Biochemist: The target is an OmpH family outer membrane protein from Fusobacterium: MKKLLLIASVLLATSAFADKVGVVDSQRAFFQFSETKKAQQSLESQAKKVENEARQKEVALQKEYVALQAKGDKLTDAEKKAFEKKSQDFQSFLNSSQDKLNKDQMAKLKRIEDVYVKAVKKVAAEGKYDYIFEAEALKVGGEDITDRVIKEMEALK

The starting minibinder is: SSKEDDKNSVPIPLRLVRRIKEAPPEDLEEVFQEAVEELRSRLSKRLAHYYIALLGVVYQERQ

Predicted structure:
Amino acid sequence: MKKLLLIASVLLATSAFADKVGVVDSQRAFFQFSETKKAQQSLESQAKKVENEARQKEVALQKEYVALQAKGDKLTDAEKKAFEKKSQDFQSFLNSSQDKLNKDQMAKLKRIEDVYVKAVKKVAAEGKYDYIFEAEALKVGGEDITDRVIKEMEALK
Amino acid sequence: SSKEDDKNSVPIPLRLVRRIKEAPPEDLEEVFQEAVEELRSRLSKRLAHYYIALLGVVYQERQ
């Protein structure tokens, strides 16, 4: 009895030195989350609309260019400058469209990150983890909680 | 080729999604890694990480 209690105490003391460590693959959690799939589909839809509008503008510019070239010596400086401005406006449209896509996606990222952080905190509390690391920070060790985090993200969405 | 590679008129994310969807299975991993490298070279770390996650959805559907 006393020897068993001493062995149990040593084993418990050895366990008491070890922190409970979890690891999470945040990238896998993000791309397996259903809201990330919805965001990907929304991005494709938004980007396709921009592509279609850009194609129509490009075709219109090409038609105008051909018509202006057909004028030869009749082409005025005003017509040339107006076409140069339309070309610049097209480039501005492409740049601002990409910037708007990026801003809209950053807003979606913010929302998904908030859900992720809440999920990690809840899983950590329920499992009594002392530390949670990104999986890339540890080559070995720690309990993988990624699937539990994904499940909690789906509950919190 | 000019239709598919109208880089000025095709937003970066759509072009990269199409590459991953159209990649032969034997090239899929390399195509995905090339897309990751392009995103990291062109965008902030946060936005690149986010777009990599979105491309990861497409990549995983091919697996």

Structural biologist: All structures and binding effects here are computed, not measured, and may be mistaken.

Biochemist: The first trial changes binder tyrosine 50 to tryptophan and alanine 53 to leucine. Tyr50 hydrogen-bonds to target Gln105 and contacts Leu109; Ala53 only grazes the target.

Structural biologist: The pair is predicted to boost binding greatly and becomes the template, the design later edits build on. Trp50 keeps that bond and adds target Thr36, Ala39 and Ile112, while Leu53 meets Phe30, Phe31 and Thr36. Both probably bury more nonpolar surface.

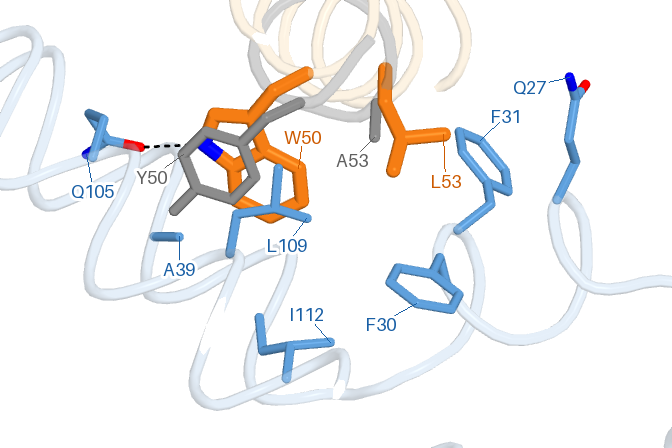
Tyrosine 50 to tryptophan and alanine 53 to leucine near target Phe30 and Gln105, with old side chains gray, new ones orange and target residues blue. Each close-up shows one of several predicted models, with close polar atoms joined by dashes; the text goes by what most predictions agree on, which may be fewer bonds.

Biochemist: Next come serine 9 to alanine, tryptophan 50 to phenylalanine and leucine 53 to alanine. Ser9 has only marginal contacts.

Structural biologist: These are predicted to diminish binding greatly. The binder shifts, Phe50 retains only target Leu109, and Ala53 only Phe30. Lost packing and phenylalanine's inability to hydrogen-bond to Gln105 may both matter.

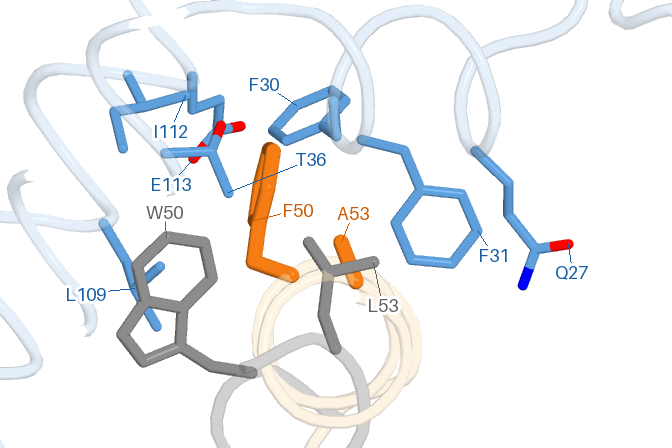
Tryptophan 50 to phenylalanine and leucine 53 to alanine near target Phe30 and Leu109.

Biochemist: What about serine 9 to alanine, tryptophan 50 to phenylalanine and proline 13 to tyrosine? Pro13 rests against target Leu43 and Leu101.

Structural biologist: Again, predicted binding diminishes sharply and the binder moves. Tyr13 hydrogen-bonds to target Gln40, but Phe50 lacks the Gln105 bond, a plausible weakness in both trials.

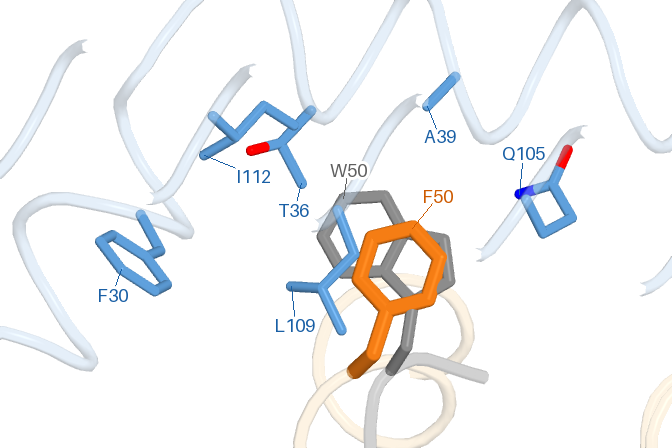
Tryptophan 50 to phenylalanine near target Gln105 and Leu109.

Biochemist: And serine 9 to alanine, proline 13 to serine and leucine 47 to glutamate? Leu47 contacts target Asn102 and Met106.

Structural biologist: They are predicted to diminish binding greatly. The binder repositions, Ala9 reaches target Leu94, Ser13 bonds to Gln105, and Glu47 nearly leaves Met106. A charge probably suits that greasy neighbor poorly.

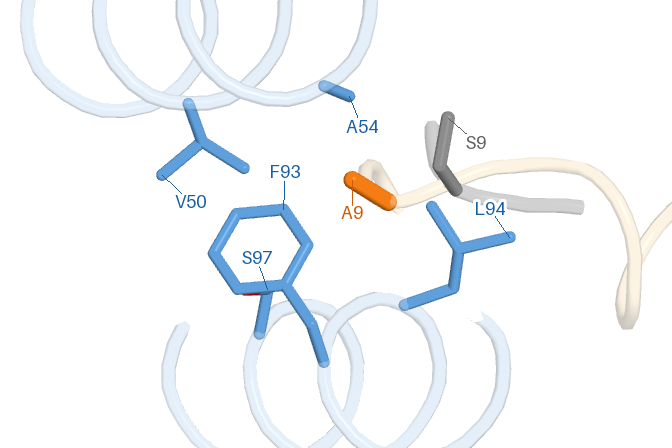
Serine 9 to alanine near target Leu94, with the old binder overlaid on the new pose.

Biochemist: Now take serine 9 to alanine, proline 13 to tyrosine and leucine 53 to alanine, from the same contacts as before.

Structural biologist: This is predicted to boost binding, and all three edits enter the template. Tyr13 bonds to target Gln40 and lies against Leu43, while binder Lys7 and Asn8 gain bonds to Gln98. Each edit previously accompanied Phe50, so keeping Trp50 seems important.

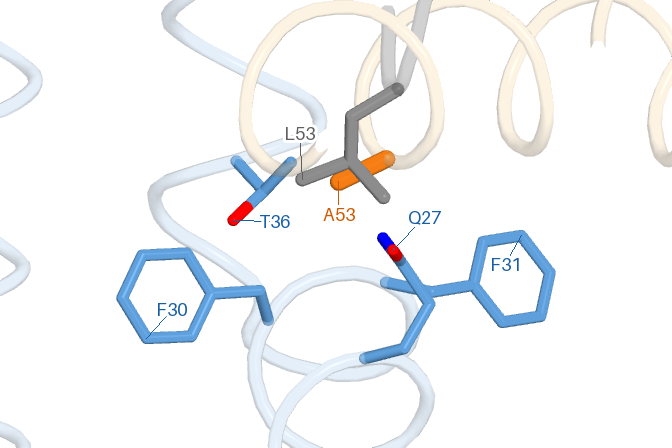
Leucine 53 to alanine near target Phe30 and Phe31.

Biochemist: What of tyrosine 13 to glutamine, at that Gln40 and Leu43 contact, with glutamate 61 to lysine? Glu61 only skims target Lys37 and Gln41.

Structural biologist: Predicted binding diminishes steeply. Gln13 hardly reaches either partner, and Lys61 finds none. Losing the ring's broad surface is the likelier cause.

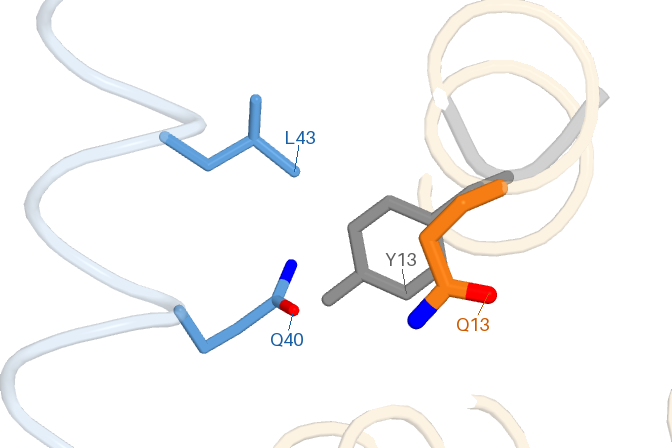
Tyrosine 13 to glutamine near target Gln40 and Leu43.

Biochemist: Then tyrosine 13 to tryptophan, with asparagine 8 to isoleucine, where Asn8 bonds to target Gln98?

Structural biologist: Binding is predicted to hold steady, so the template stays. Ile8 loses the bond, while Trp13 covers target Gln40, Leu43 and Glu44. Another aromatic ring apparently serves.

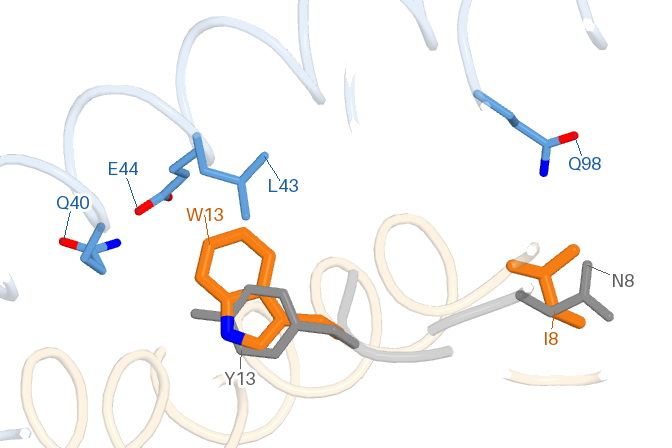
Tyrosine 13 to tryptophan and asparagine 8 to isoleucine near target Leu43 and Gln98.

Biochemist: And asparagine 8 to serine with glutamate 61 to histidine, at the Gln98 bond and the faint Lys37 contact?

Structural biologist: Predicted binding is essentially unchanged. Ser8 only brushes Gln98 and His61 has no lasting partner, suggesting neither original side chain is essential.

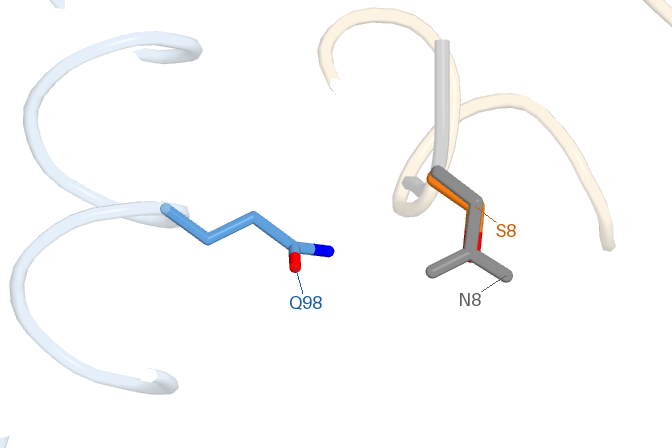
Asparagine 8 to serine near target Gln98.

Biochemist: Next are isoleucine 52 to tyrosine and alanine 53 to isoleucine. They sit against target Gln27 and Phe30, respectively.

Structural biologist: Together they are predicted to diminish binding. Tyr52 bonds to Gln27 and Ile53 adds Phe31, but binder His49 loses bonds to target Ser26 and Gln27. The combined bulk may dislodge it.

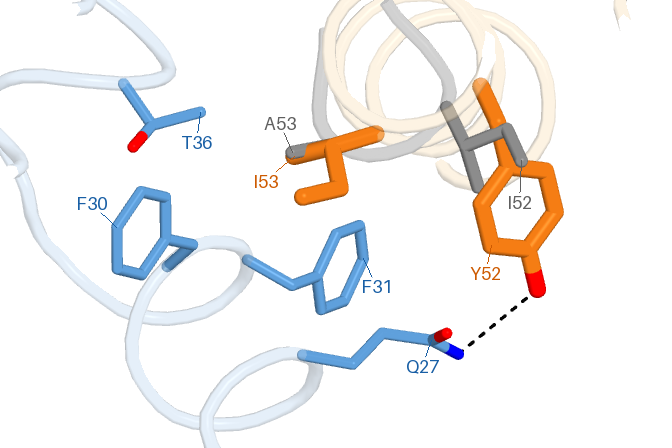
Isoleucine 52 to tyrosine and alanine 53 to isoleucine near target Gln27 and Phe30.

Biochemist: How about valine 10 to isoleucine, lysine 21 to isoleucine and isoleucine 52 to serine? Val10 touches target Leu101, Lys21 pairs with Glu44, and Ile52 meets Gln27.

Structural biologist: The prediction hardly moves. Ile10 adds target Leu43 and Asn102, while the salt bridge and most Gln27 packing at 52 disappear. Gains and losses may cancel.

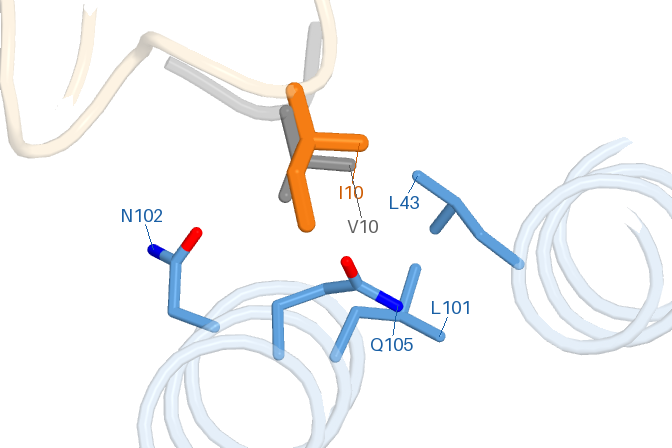
Valine 10 to isoleucine near target Leu43, Leu101 and Asn102.

Biochemist: And valine 10 to isoleucine with leucine 47 to methionine? Leu47 now touches only target Met106.

Structural biologist: Predicted binding stays level. Ile10 spreads as before and Met47 keeps Met106, so similar nonpolar side chains seem acceptable at both sites.

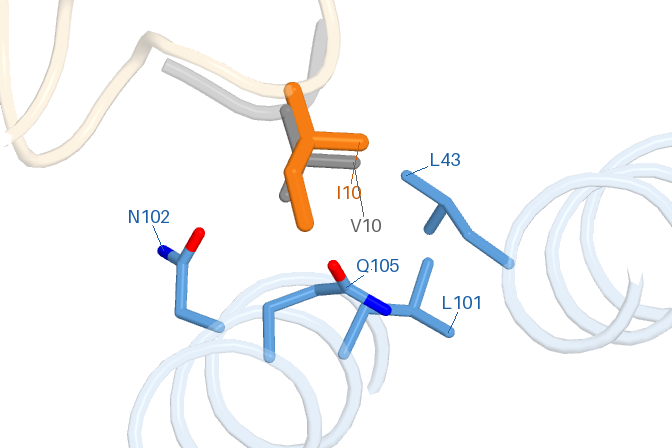
Valine 10 to isoleucine near target Leu101 and Asn102.

Biochemist: Consider lysine 7 to alanine, arginine 46 to methionine and histidine 49 to aspartate. Lys7's backbone bonds to target Gln98; Arg46 contacts Leu109 and pairs with Glu113; His49 engages Ser26, Gln27 and Phe30.

Structural biologist: They are predicted to diminish binding. Ala7 loses its bond, Met46 cannot form the salt bridge, and Asp49 keeps only a backbone bond to Gln27. Any of these losses could contribute.

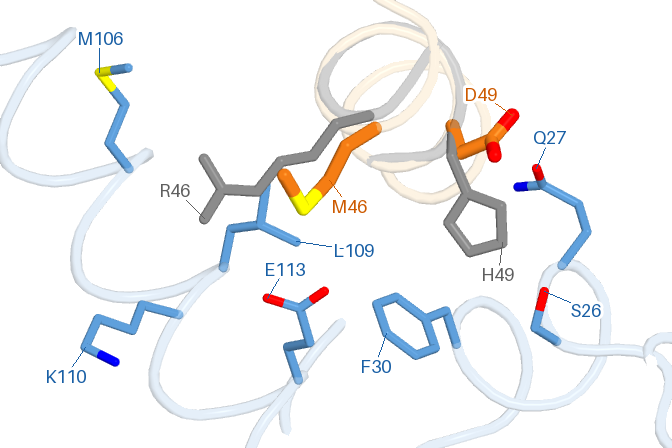
Histidine 49 to aspartate and arginine 46 to methionine near target Gln27 and Glu113.

Biochemist: What about tryptophan 50 to tyrosine and valine 57 to tyrosine? Trp50 now engages target Phe30, Ala39, Gln105, Leu109 and Ile112; Val57 touches Thr36, Lys37 and Gln40.

Structural biologist: Little change in binding is predicted. Tyr50 covers less but, unlike phenylalanine, preserves the Gln105 bond. Tyr57 bonds to the target backbone at Phe31 and Phe33, perhaps compensating.

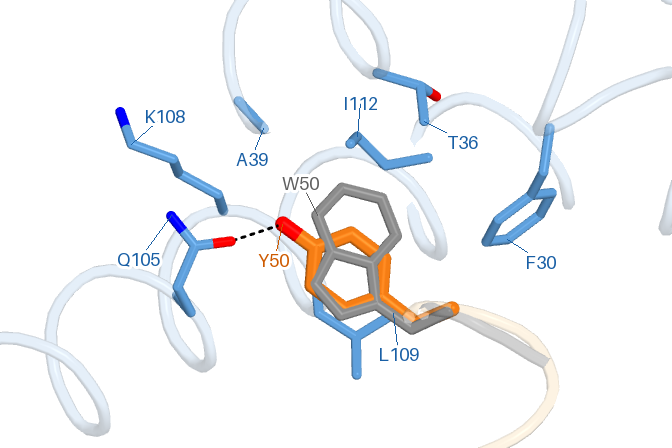
Tryptophan 50 to tyrosine near target Gln105 and Leu109.

Biochemist: Then leucine 14 to isoleucine, against target Ala47, with glutamate 61 to leucine at the fringe?

Structural biologist: Predicted binding remains about the same. Ile14 keeps Ala47 and Leu61 has no stable contact, so the packing probably changes little.

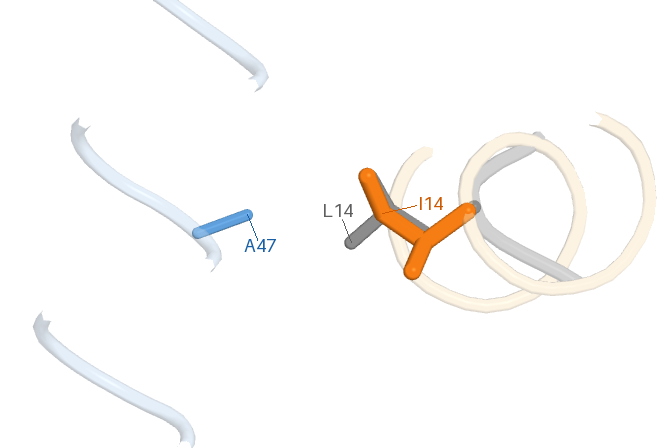
Leucine 14 to isoleucine near target Ala47.

Biochemist: And proline 11 to isoleucine, tyrosine 13 to methionine and glutamate 61 to phenylalanine? Pro11 leans on target Gln98, and Tyr13 on Leu43.

Structural biologist: These are predicted to diminish binding greatly. Ile11 retains Gln98 and Phe61 reaches target Lys37, but Met13 leaves Leu43 and scarcely meets Gln40. The missing ring is again suspect, though replacing proline could also alter the backbone.

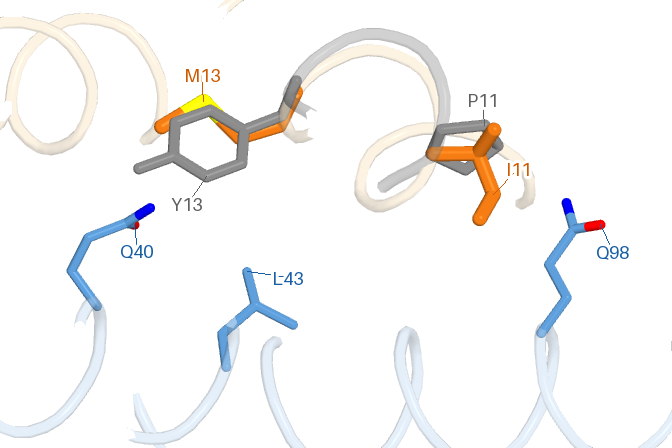
Tyrosine 13 to methionine and proline 11 to isoleucine near target Gln40, Leu43 and Gln98.

Biochemist: Take asparagine 8 to histidine, arginine 46 to lysine and valine 57 to methionine, whose partners include target Gln98, Glu113 and Thr36, respectively.

Structural biologist: Predicted binding diminishes markedly. Met57 adds target Phe31, but His8 loses Gln98, and Lys46 keeps the salt bridge without touching Leu109. Charge alone may be insufficient at 46, though no edit is isolated.

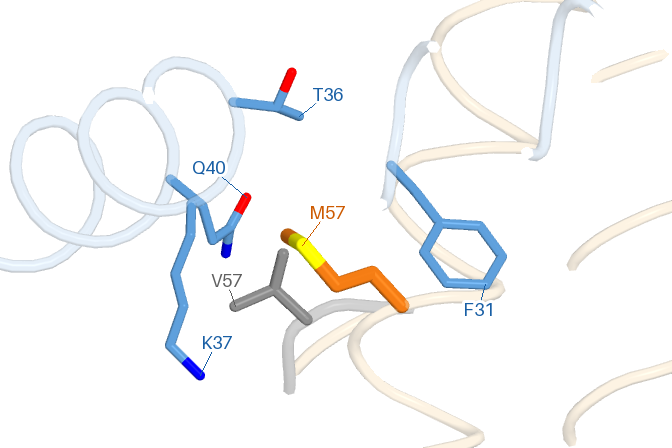
Valine 57 to methionine near target Phe31 and Thr36.

Biochemist: What about arginine 46 to valine, leucine 47 to methionine and leucine 54 to phenylalanine? Arg46 and Leu47 are as before; Leu54 contacts target Ala39 and Gln40.

Structural biologist: The set is predicted to diminish binding greatly. Phe54 adds target Thr36 and Leu43, but Val46 loses Glu113 and Met47 leaves Met106. Since Met47 was tolerated earlier, the lost salt bridge or crowding at 54 seems likelier.

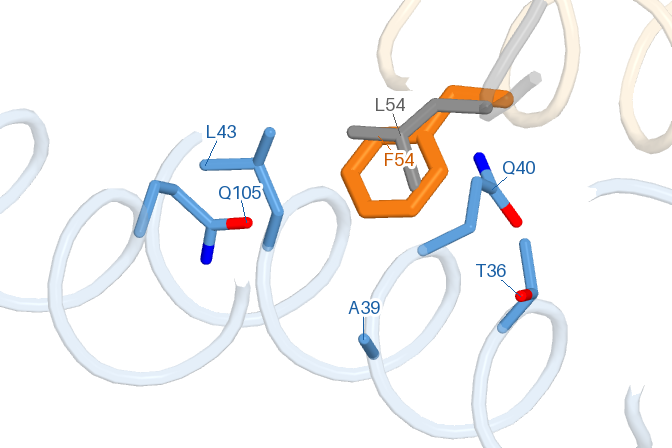
Leucine 54 to phenylalanine near target Ala39 and Gln40.

Biochemist: And valine 10 to serine, beside target Leu101, with lysine 45 to asparagine? Lys45 only grazes target Glu136.

Structural biologist: Predicted binding diminishes substantially. Ser10 keeps Leu101 and nearby backbone bonds form to target Asn102, while Asn45 makes no lasting contact. The contacts don't readily explain this, though serine offers less nonpolar surface.

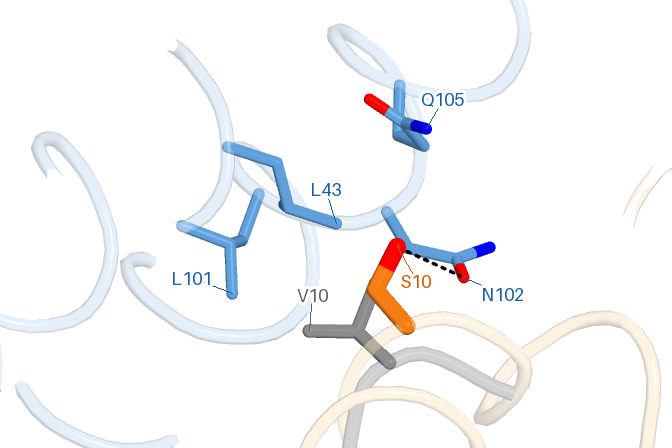
Valine 10 to serine near target Leu101 and Asn102.

Biochemist: How about leucine 54 to glutamine, beside target Ala39 and Gln40, with glutamate 61 to lysine at the fringe?

Structural biologist: Binding is predicted to be about unchanged. Gln54 trades Ala39 packing for a bond to target Gln105, possibly an even exchange. Lys61 is tolerated here, which further implicates Gln13 in the earlier drop.

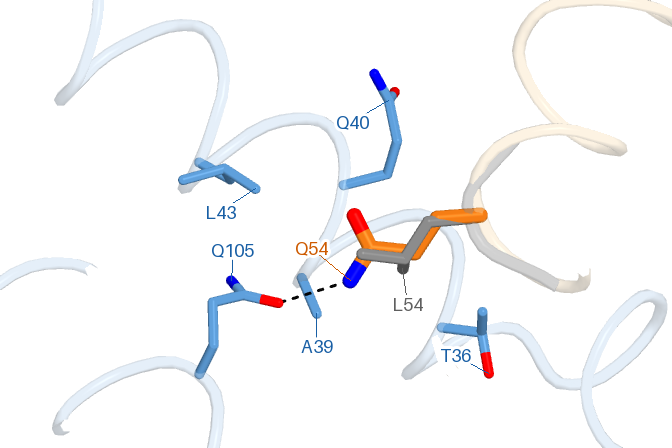
Leucine 54 to glutamine near target Gln40 and Gln105.

Biochemist: Which design comes out best?

Structural biologist: The fifth trial's, carrying Ala9, Tyr13 and Trp50, with position 53 back to alanine. It is predicted to bind far better than the start, with a confidently modelled interface: SSKEDDKNAVPIYLRLVRRIKEAPPEDLEEVFQEAVEELRSRLSKRLAHWYIALLGVVYQERQ

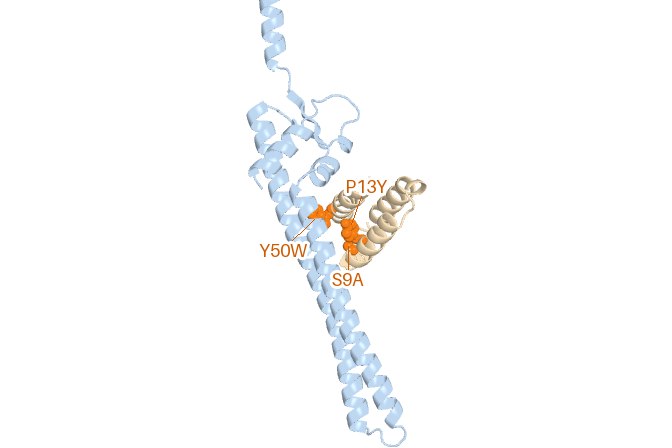
The final complex, with the target pale blue, the binder pale orange and side chains differing from the start as orange spheres.

Biochemist: What does this target want from a binder?

Structural biologist: The predictions favor a hydrogen-bonding aromatic at binder position 50, preferably tryptophan, facing target Gln105 and Leu109, and tyrosine or tryptophan at 13, over Gln40 and Leu43. They also favor Arg46 spanning target Leu109 and Glu113, His49 against Ser26 and Gln27, and nonpolar side chains at 10 and 47. Binder positions 8 and 61 look more forgiving.

Because edits came in groups, the warnings are inferences: avoid phenylalanine at 50, glutamine or methionine at 13, glutamate at 47, and enlarging 52 and 53 together.